# Side-chain swaps in an antibody against a YCII-related domain-containing protein

The target was a YCII-related domain-containing protein: MARYMLSVHSREGEVREPPTEEEMQRSHAQLGVIEREMAAEGAWVFSARLHEAGTATVVRMSGDEVLTTDGPFAESKDHLGGFYLIEAADLDAALGWAAKVTAAIGVPIEVRPLAGFADEPRA

The starting antibody Fv, numbered sequentially along each chain, was: VH: EVQLVQSGAEVKKPGSSVKVSCKASGGTFRSIASNWVRQAPGQGLEWMGGIYGRWGTTNYAQKFQGRVTITADESTSTAYMELSSLRSEDTAVYFCARETVRGKKFNIIWGQGTMVTVSS VL: QSVLTQPPSASGTPGLRVTISCSGSSSNIGGNYVNWYQHLPGTAPKLLIHSNNKRPSGVPDRFSGSKSGTSASLAISGLQSEDEADYYCAALDSDGVTNVFGGGTKLTVL

Every structure and binding effect described here was predicted by computation, not measured.

## Heavy-chain p.Arg30Ser + p.Gly53Asn

Let's begin with heavy-chain Arg30, in CDR-H1, which lay against target Trp44 and hydrogen-bonded to the Val45 backbone. Heavy-chain Gly53, in CDR-H2, only grazed target Glu35.

Computed binding went up, and this mutant became the parent sequence. Ser30 kept the tryptophan contact without the hydrogen bond, while Asn53 made no lasting contact. Next door, heavy-chain Arg54 gained a salt bridge to target Glu35, so the benefit may have been indirect.

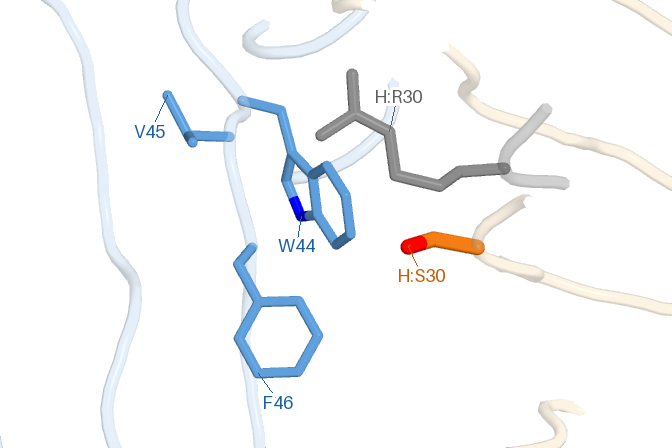
Heavy-chain p.Arg30Ser beside target Trp44, Val45 and Phe46, with the old side chain gray, the new one orange and the target blue. Throughout, dashed lines are the polar contacts of just the one model drawn; the text follows the consensus of the predictions, so the two can differ.

## Heavy-chain p.Tyr52Lys + p.Arg54Tyr + p.Lys104Val

Heavy-chain Tyr52 touched target Gly32 and hydrogen-bonded to Arg36. Heavy-chain Arg54 paired with target Glu35 and reached the strand from Ser47 to Arg49. In CDR-H3, Lys104 paired with target Glu87, close to the like charge of Arg3.

Here computed binding went down. Lys52 merely brushed target Gly32, Tyr54 moved to target Trp44, and Val104 met target Gly42. Losing the salt bridges and strand contacts together probably hurt.

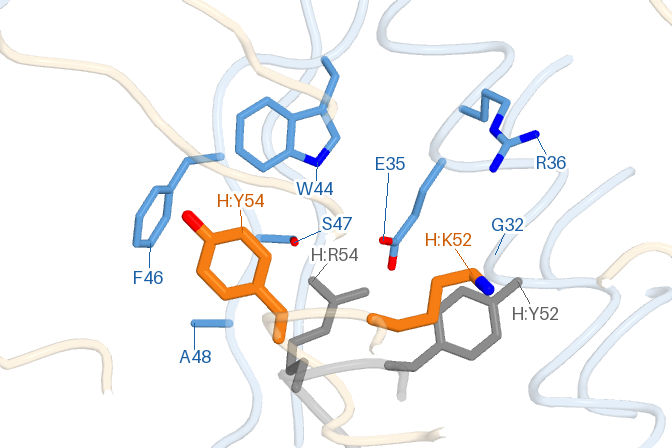
Heavy-chain p.Tyr52Lys + p.Arg54Tyr with target Gly32, Glu35, Arg36, Trp44 and Ser47.

## Heavy-chain p.Phe106Leu + light-chain p.Gly96Pro

Heavy-chain Phe106 rested on Ala39 of the target helix. Light-chain Gly96, in CDR-L3, skimmed Ala29, Val33 and Arg36 along that helix.

The pair lowered computed binding. Leu106 covered target Ala39 and Ala40, but Pro96 held no contact. Proline restricts the backbone and may have bent its loop unfavorably.

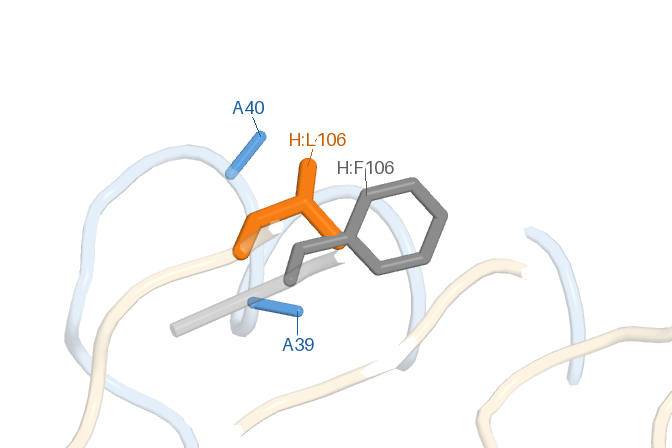
Heavy-chain p.Phe106Leu beside target Ala39 and Ala40.

## Heavy-chain p.Lys104Tyr + light-chain p.Leu92Glu

Remember that heavy-chain Lys104 paired with target Glu87. Light-chain Leu92, in CDR-L3, lightly touched target Val33 and Arg36.

Computed binding fell sharply, and the mutant could not be placed reliably on the target. That left no trustworthy contacts to explain the drop.

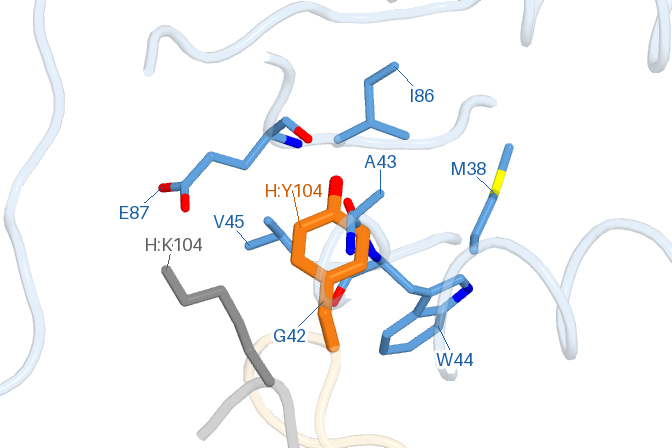
Heavy-chain p.Lys104Tyr laid onto the parent's pose, near target Gly42, Trp44, Val45 and Glu87.

## Heavy-chain p.Asn59Asp + p.Lys104Phe

This mutant also replaced the lysine facing target Glu87, along with heavy-chain Asn59, which just reached target Gln25.

Down went computed binding. Asp59 hydrogen-bonded to target Gln25, and Phe104 lay against target Val45, Glu87 and Arg122. A large, oily ring may have suited those charged neighbors poorly. Notice that added contacts did not guarantee a gain.

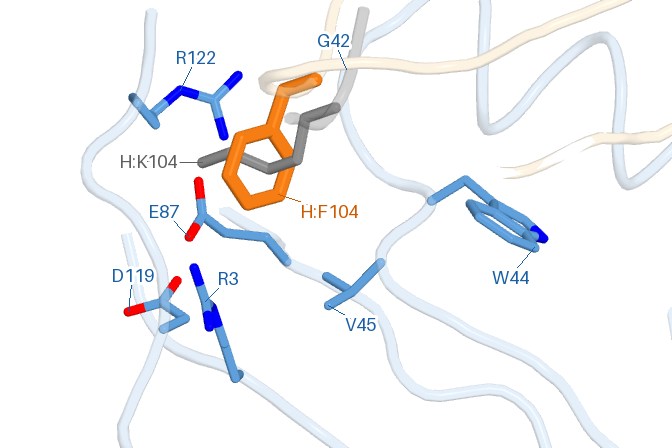
Heavy-chain p.Lys104Phe among target Val45, Glu87 and Arg122.

## Heavy-chain p.Arg54Gln + p.Glu99Leu + p.Val101Ala

Heavy-chain Arg54 linked target Glu35 and the strand. In CDR-H3, Glu99 formed a salt bridge with target Arg36, and Val101 leaned on target Trp44.

Computed binding held about level, so the parent sequence stayed. Gln54 hydrogen-bonded to target Ser47 and the strand's backbone, Leu99 lay along target Arg36, and Ala101 touched target Ala39 and Trp44. Hydrogen bonds and nonpolar contact apparently made up for the lost charge pairs.

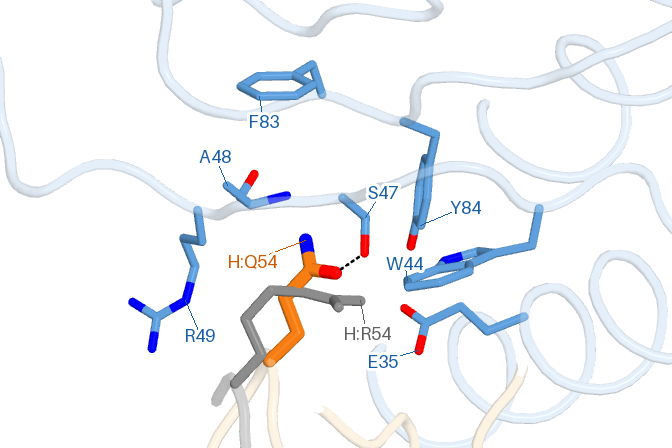
Heavy-chain p.Arg54Gln with target Glu35, Ser47, Ala48 and Arg49.

## Heavy-chain p.Val101Asp + light-chain p.Leu92Tyr

Now take heavy-chain Val101, against target Trp44, together with light-chain Leu92, at the fringe of target Val33 and Arg36.

The result was a large drop in computed binding. Asp101 remained against the tryptophan, and Tyr92 met target Arg36. Shielding a carboxylate from water on a nonpolar surface is costly, a plausible cause, though the tyrosine may have shared the blame.

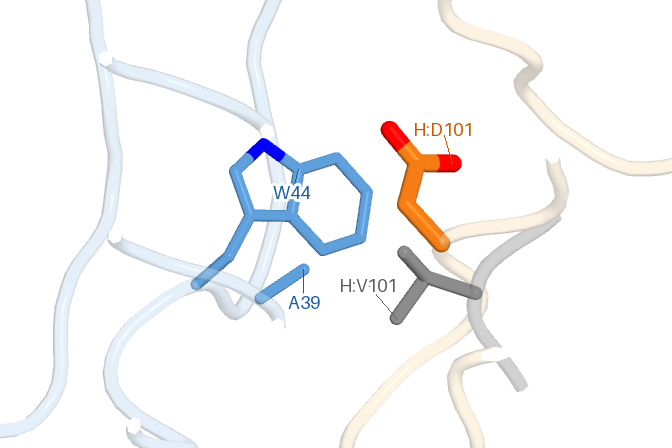
Heavy-chain p.Val101Asp beside target Ala39 and Trp44.

## Heavy-chain p.Ala33Gly + p.Phe106Leu

Heavy-chain Ala33, in CDR-H1, brushed target Arg36, while heavy-chain Phe106 sat on target Ala39.

Little changed in computed binding. Gly33 lost its faint contact, and Leu106 again covered both target alanines. Leucine thus looked acceptable, which cast suspicion on light-chain Pro96 in the earlier pairing.

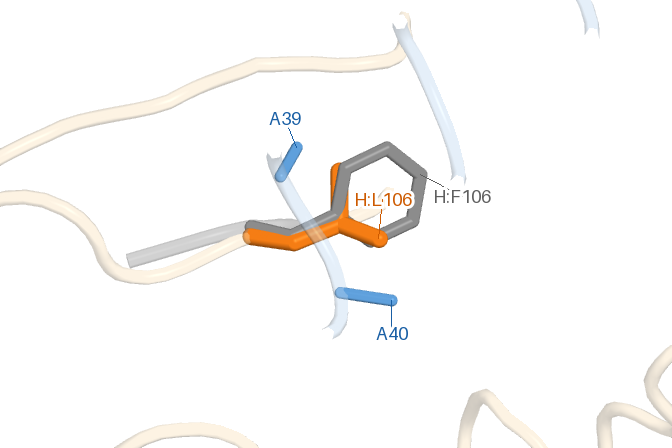
Heavy-chain p.Phe106Leu next to target Ala39 and Ala40.

## Heavy-chain p.Val101Thr + light-chain p.Leu92Gly

We return to heavy-chain Val101, on target Trp44, and light-chain Leu92, loosely touching the target helix.

Computed binding went steeply down, with no dependable arrangement of the complex. Contacts therefore could not tell us which swap mattered.

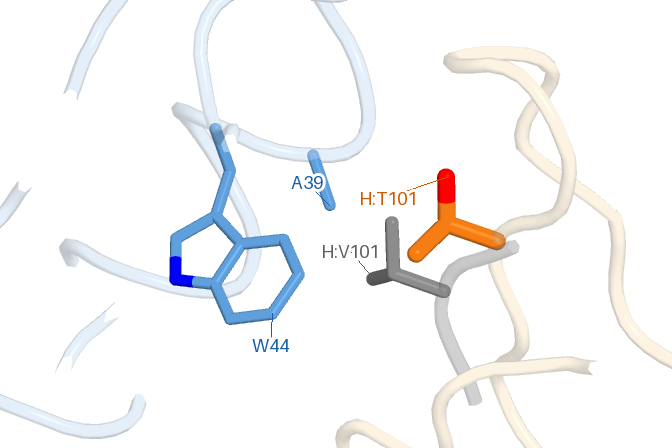
Heavy-chain p.Val101Thr with target Ala39 and Trp44.

## Heavy-chain p.Val101Thr + light-chain p.Gly96Asp

The same swap beside target Trp44 came with a different partner, at light-chain Gly96, which had skimmed the target helix.

This time computed binding was essentially unchanged. Thr101, shaped much like valine, kept the tryptophan contact, and Asp96 touched target Val33. That pointed to light-chain Gly92 as the previous mutant's likelier problem, perhaps because the leucine supported its loop.

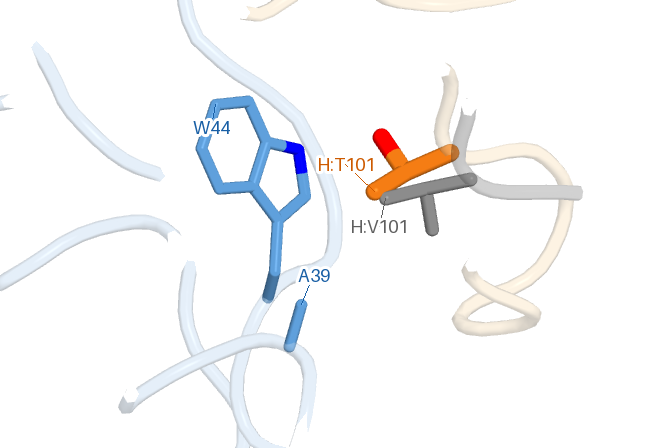
Heavy-chain p.Val101Thr near target Ala39 and Trp44.

## Heavy-chain p.Ser30Asp + light-chain p.Tyr33His

Heavy-chain Ser30 touched target Trp44. Light-chain Tyr33, in CDR-L1, lay across target Glu37 and Ala40.

These swaps sent computed binding far down. Asp30 stayed against the tryptophan, while His33 lost hold of the target. Both a charge beside that ring and the missing tyrosine surface could have contributed.

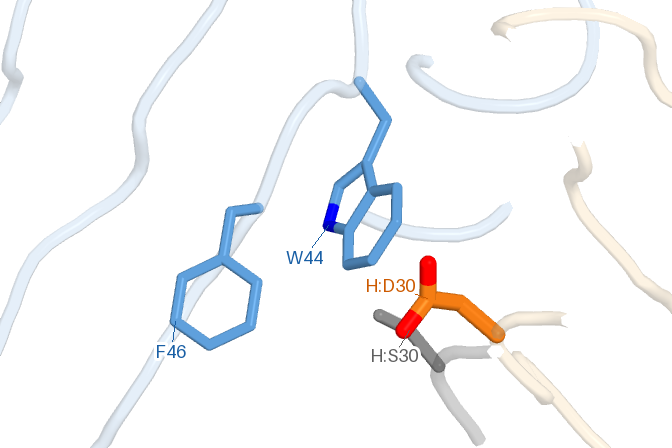
Heavy-chain p.Ser30Asp beside target Trp44 and Phe46.

## Light-chain p.Tyr33Lys + p.Lys54Ser

Light-chain Tyr33 covered target Glu37 and Ala40, and light-chain Lys54, in CDR-L2, also touched that alanine.

Computed binding declined. Neither new residue kept a stable contact, although Lys33 had target glutamates nearby. This end of the helix seemed to prefer a broad ring to a flexible opposite charge.

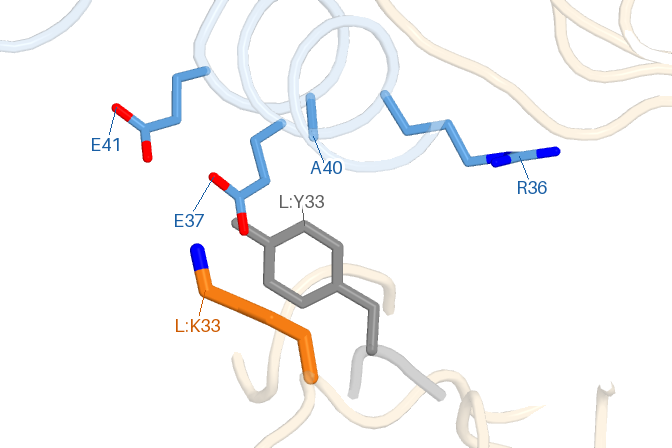
Light-chain p.Tyr33Lys with target Arg36, Glu37, Ala40 and Glu41.

## Heavy-chain p.Ser30Thr + light-chain p.Leu92Phe

Consider again heavy-chain Ser30, on target Trp44, and light-chain Leu92, grazing target Val33 and Arg36.

There was no real shift in computed binding. Thr30 preserved the tryptophan contact, and Phe92 lay against target Arg36. Each swap kept its position's character, small and neutral or large and hydrophobic, which probably explained the tolerance.

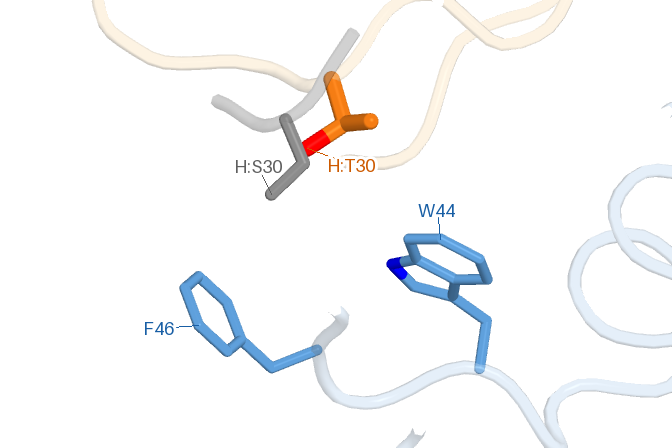
Heavy-chain p.Ser30Thr beside target Trp44 and Phe46.

## Heavy-chain p.Tyr52Phe + p.Phe106Leu

Heavy-chain Tyr52 lay over target Gly32 and hydrogen-bonded to Arg36, while heavy-chain Phe106 touched target Ala39.

Computed binding rose, making this mutant the parent sequence. Phe52 shifted to target His28 and Ala29, Leu106 stayed on target Ala39, and heavy-chain Ile32 gained target Arg36 and Trp44. Since the leucine had brought no gain in other pairings, the phenylalanine was the likelier contributor, perhaps settling more freely without a hydroxyl.

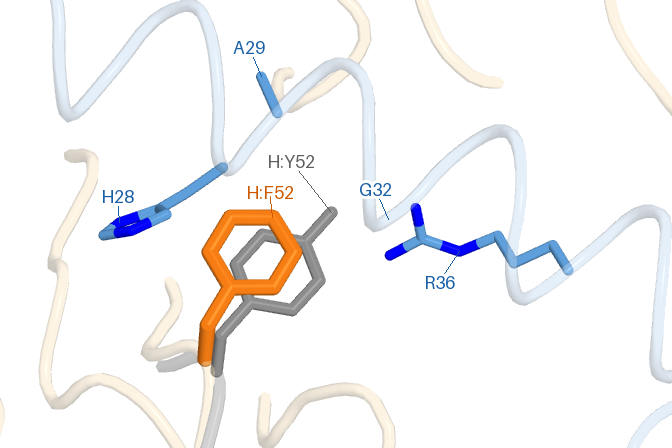
Heavy-chain p.Tyr52Phe along target His28, Ala29, Gly32 and Arg36.

## Heavy-chain p.Asn53Leu + p.Thr57Ser + p.Lys104Gly

Heavy-chain Asn53 had no regular partner. Heavy-chain Thr57 touched target Gln25 and hydrogen-bonded to His28. Heavy-chain Lys104 met target Gly42 and Val45 and paired with Glu87, still near Arg3.

Up went computed binding, and all three swaps were kept. Leu53 stayed clear of the target, Ser57 touched target Ala29, and Gly104 only skimmed target Gly42 and Trp44. Heavy-chain Ser30 gained a hydrogen bond to that tryptophan, and heavy-chain Phe52 moved to target Gly32, Val33 and Arg36. Removing the lysine may have eased crowding or repulsion, but no swap was tested alone.

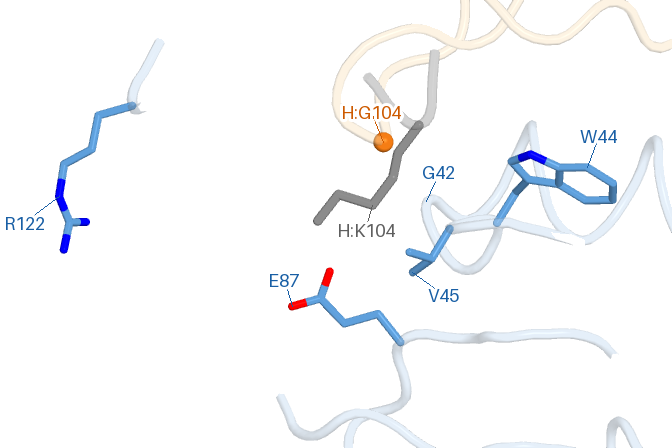
Heavy-chain p.Lys104Gly with target Gly42, Trp44, Val45 and Glu87.

## Heavy-chain p.Arg30Ser + p.Tyr52Phe + p.Gly53Leu + p.Thr57Ser + p.Lys104Gly + p.Phe106Leu

Together, these swaps gave the best design, with computed binding far above the start and a confidently predicted interface: VH: EVQLVQSGAEVKKPGSSVKVSCKASGGTFSSIASNWVRQAPGQGLEWMGGIFLRWGSTNYAQKFQGRVTITADESTSTAYMELSSLRSEDTAVYFCARETVRGGKLNIIWGQGTMVTVSS VL: QSVLTQPPSASGTPGLRVTISCSGSSSNIGGNYVNWYQHLPGTAPKLLIHSNNKRPSGVPDRFSGSKSGTSASLAISGLQSEDEADYYCAALDSDGVTNVFGGGTKLTVL

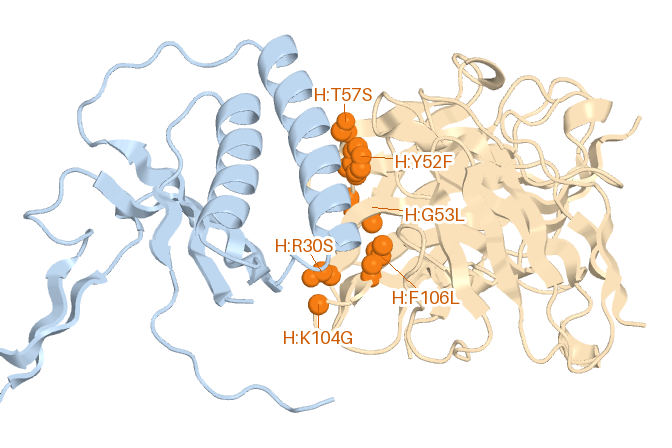
The whole final complex, with the target pale blue, the antibody pale orange and the changed side chains as orange spheres.

So what did this target want? The predictions favored mostly nonpolar cover along its helix, from His28 to Glu41, and on Trp44. Heavy-chain Ile32, Phe52, Trp55, Val101 and Leu106 supplied it, although Ile32 and Trp55 were never varied. Beside target Trp44, small neutral residues suited heavy-chain positions 30 and 101.

Polar contacts came from heavy-chain Arg54, to target Glu35 and Ser47, and heavy-chain Glu99, to target Arg36, though glutamine and leucine together could stand in. On the light chain, the predictions favored Tyr33 against target Ala40 and Glu41, and leucine or phenylalanine at position 92.

They argued against aspartate beside target Trp44, lysine at heavy-chain 52, proline at light-chain 96, and glycine, glutamate or tyrosine at light-chain 92. At heavy-chain 104, glycine fared better than valine or aromatic rings, and the salt bridge appeared dispensable. Because every mutant combined swaps, each of these preferences remained an inference.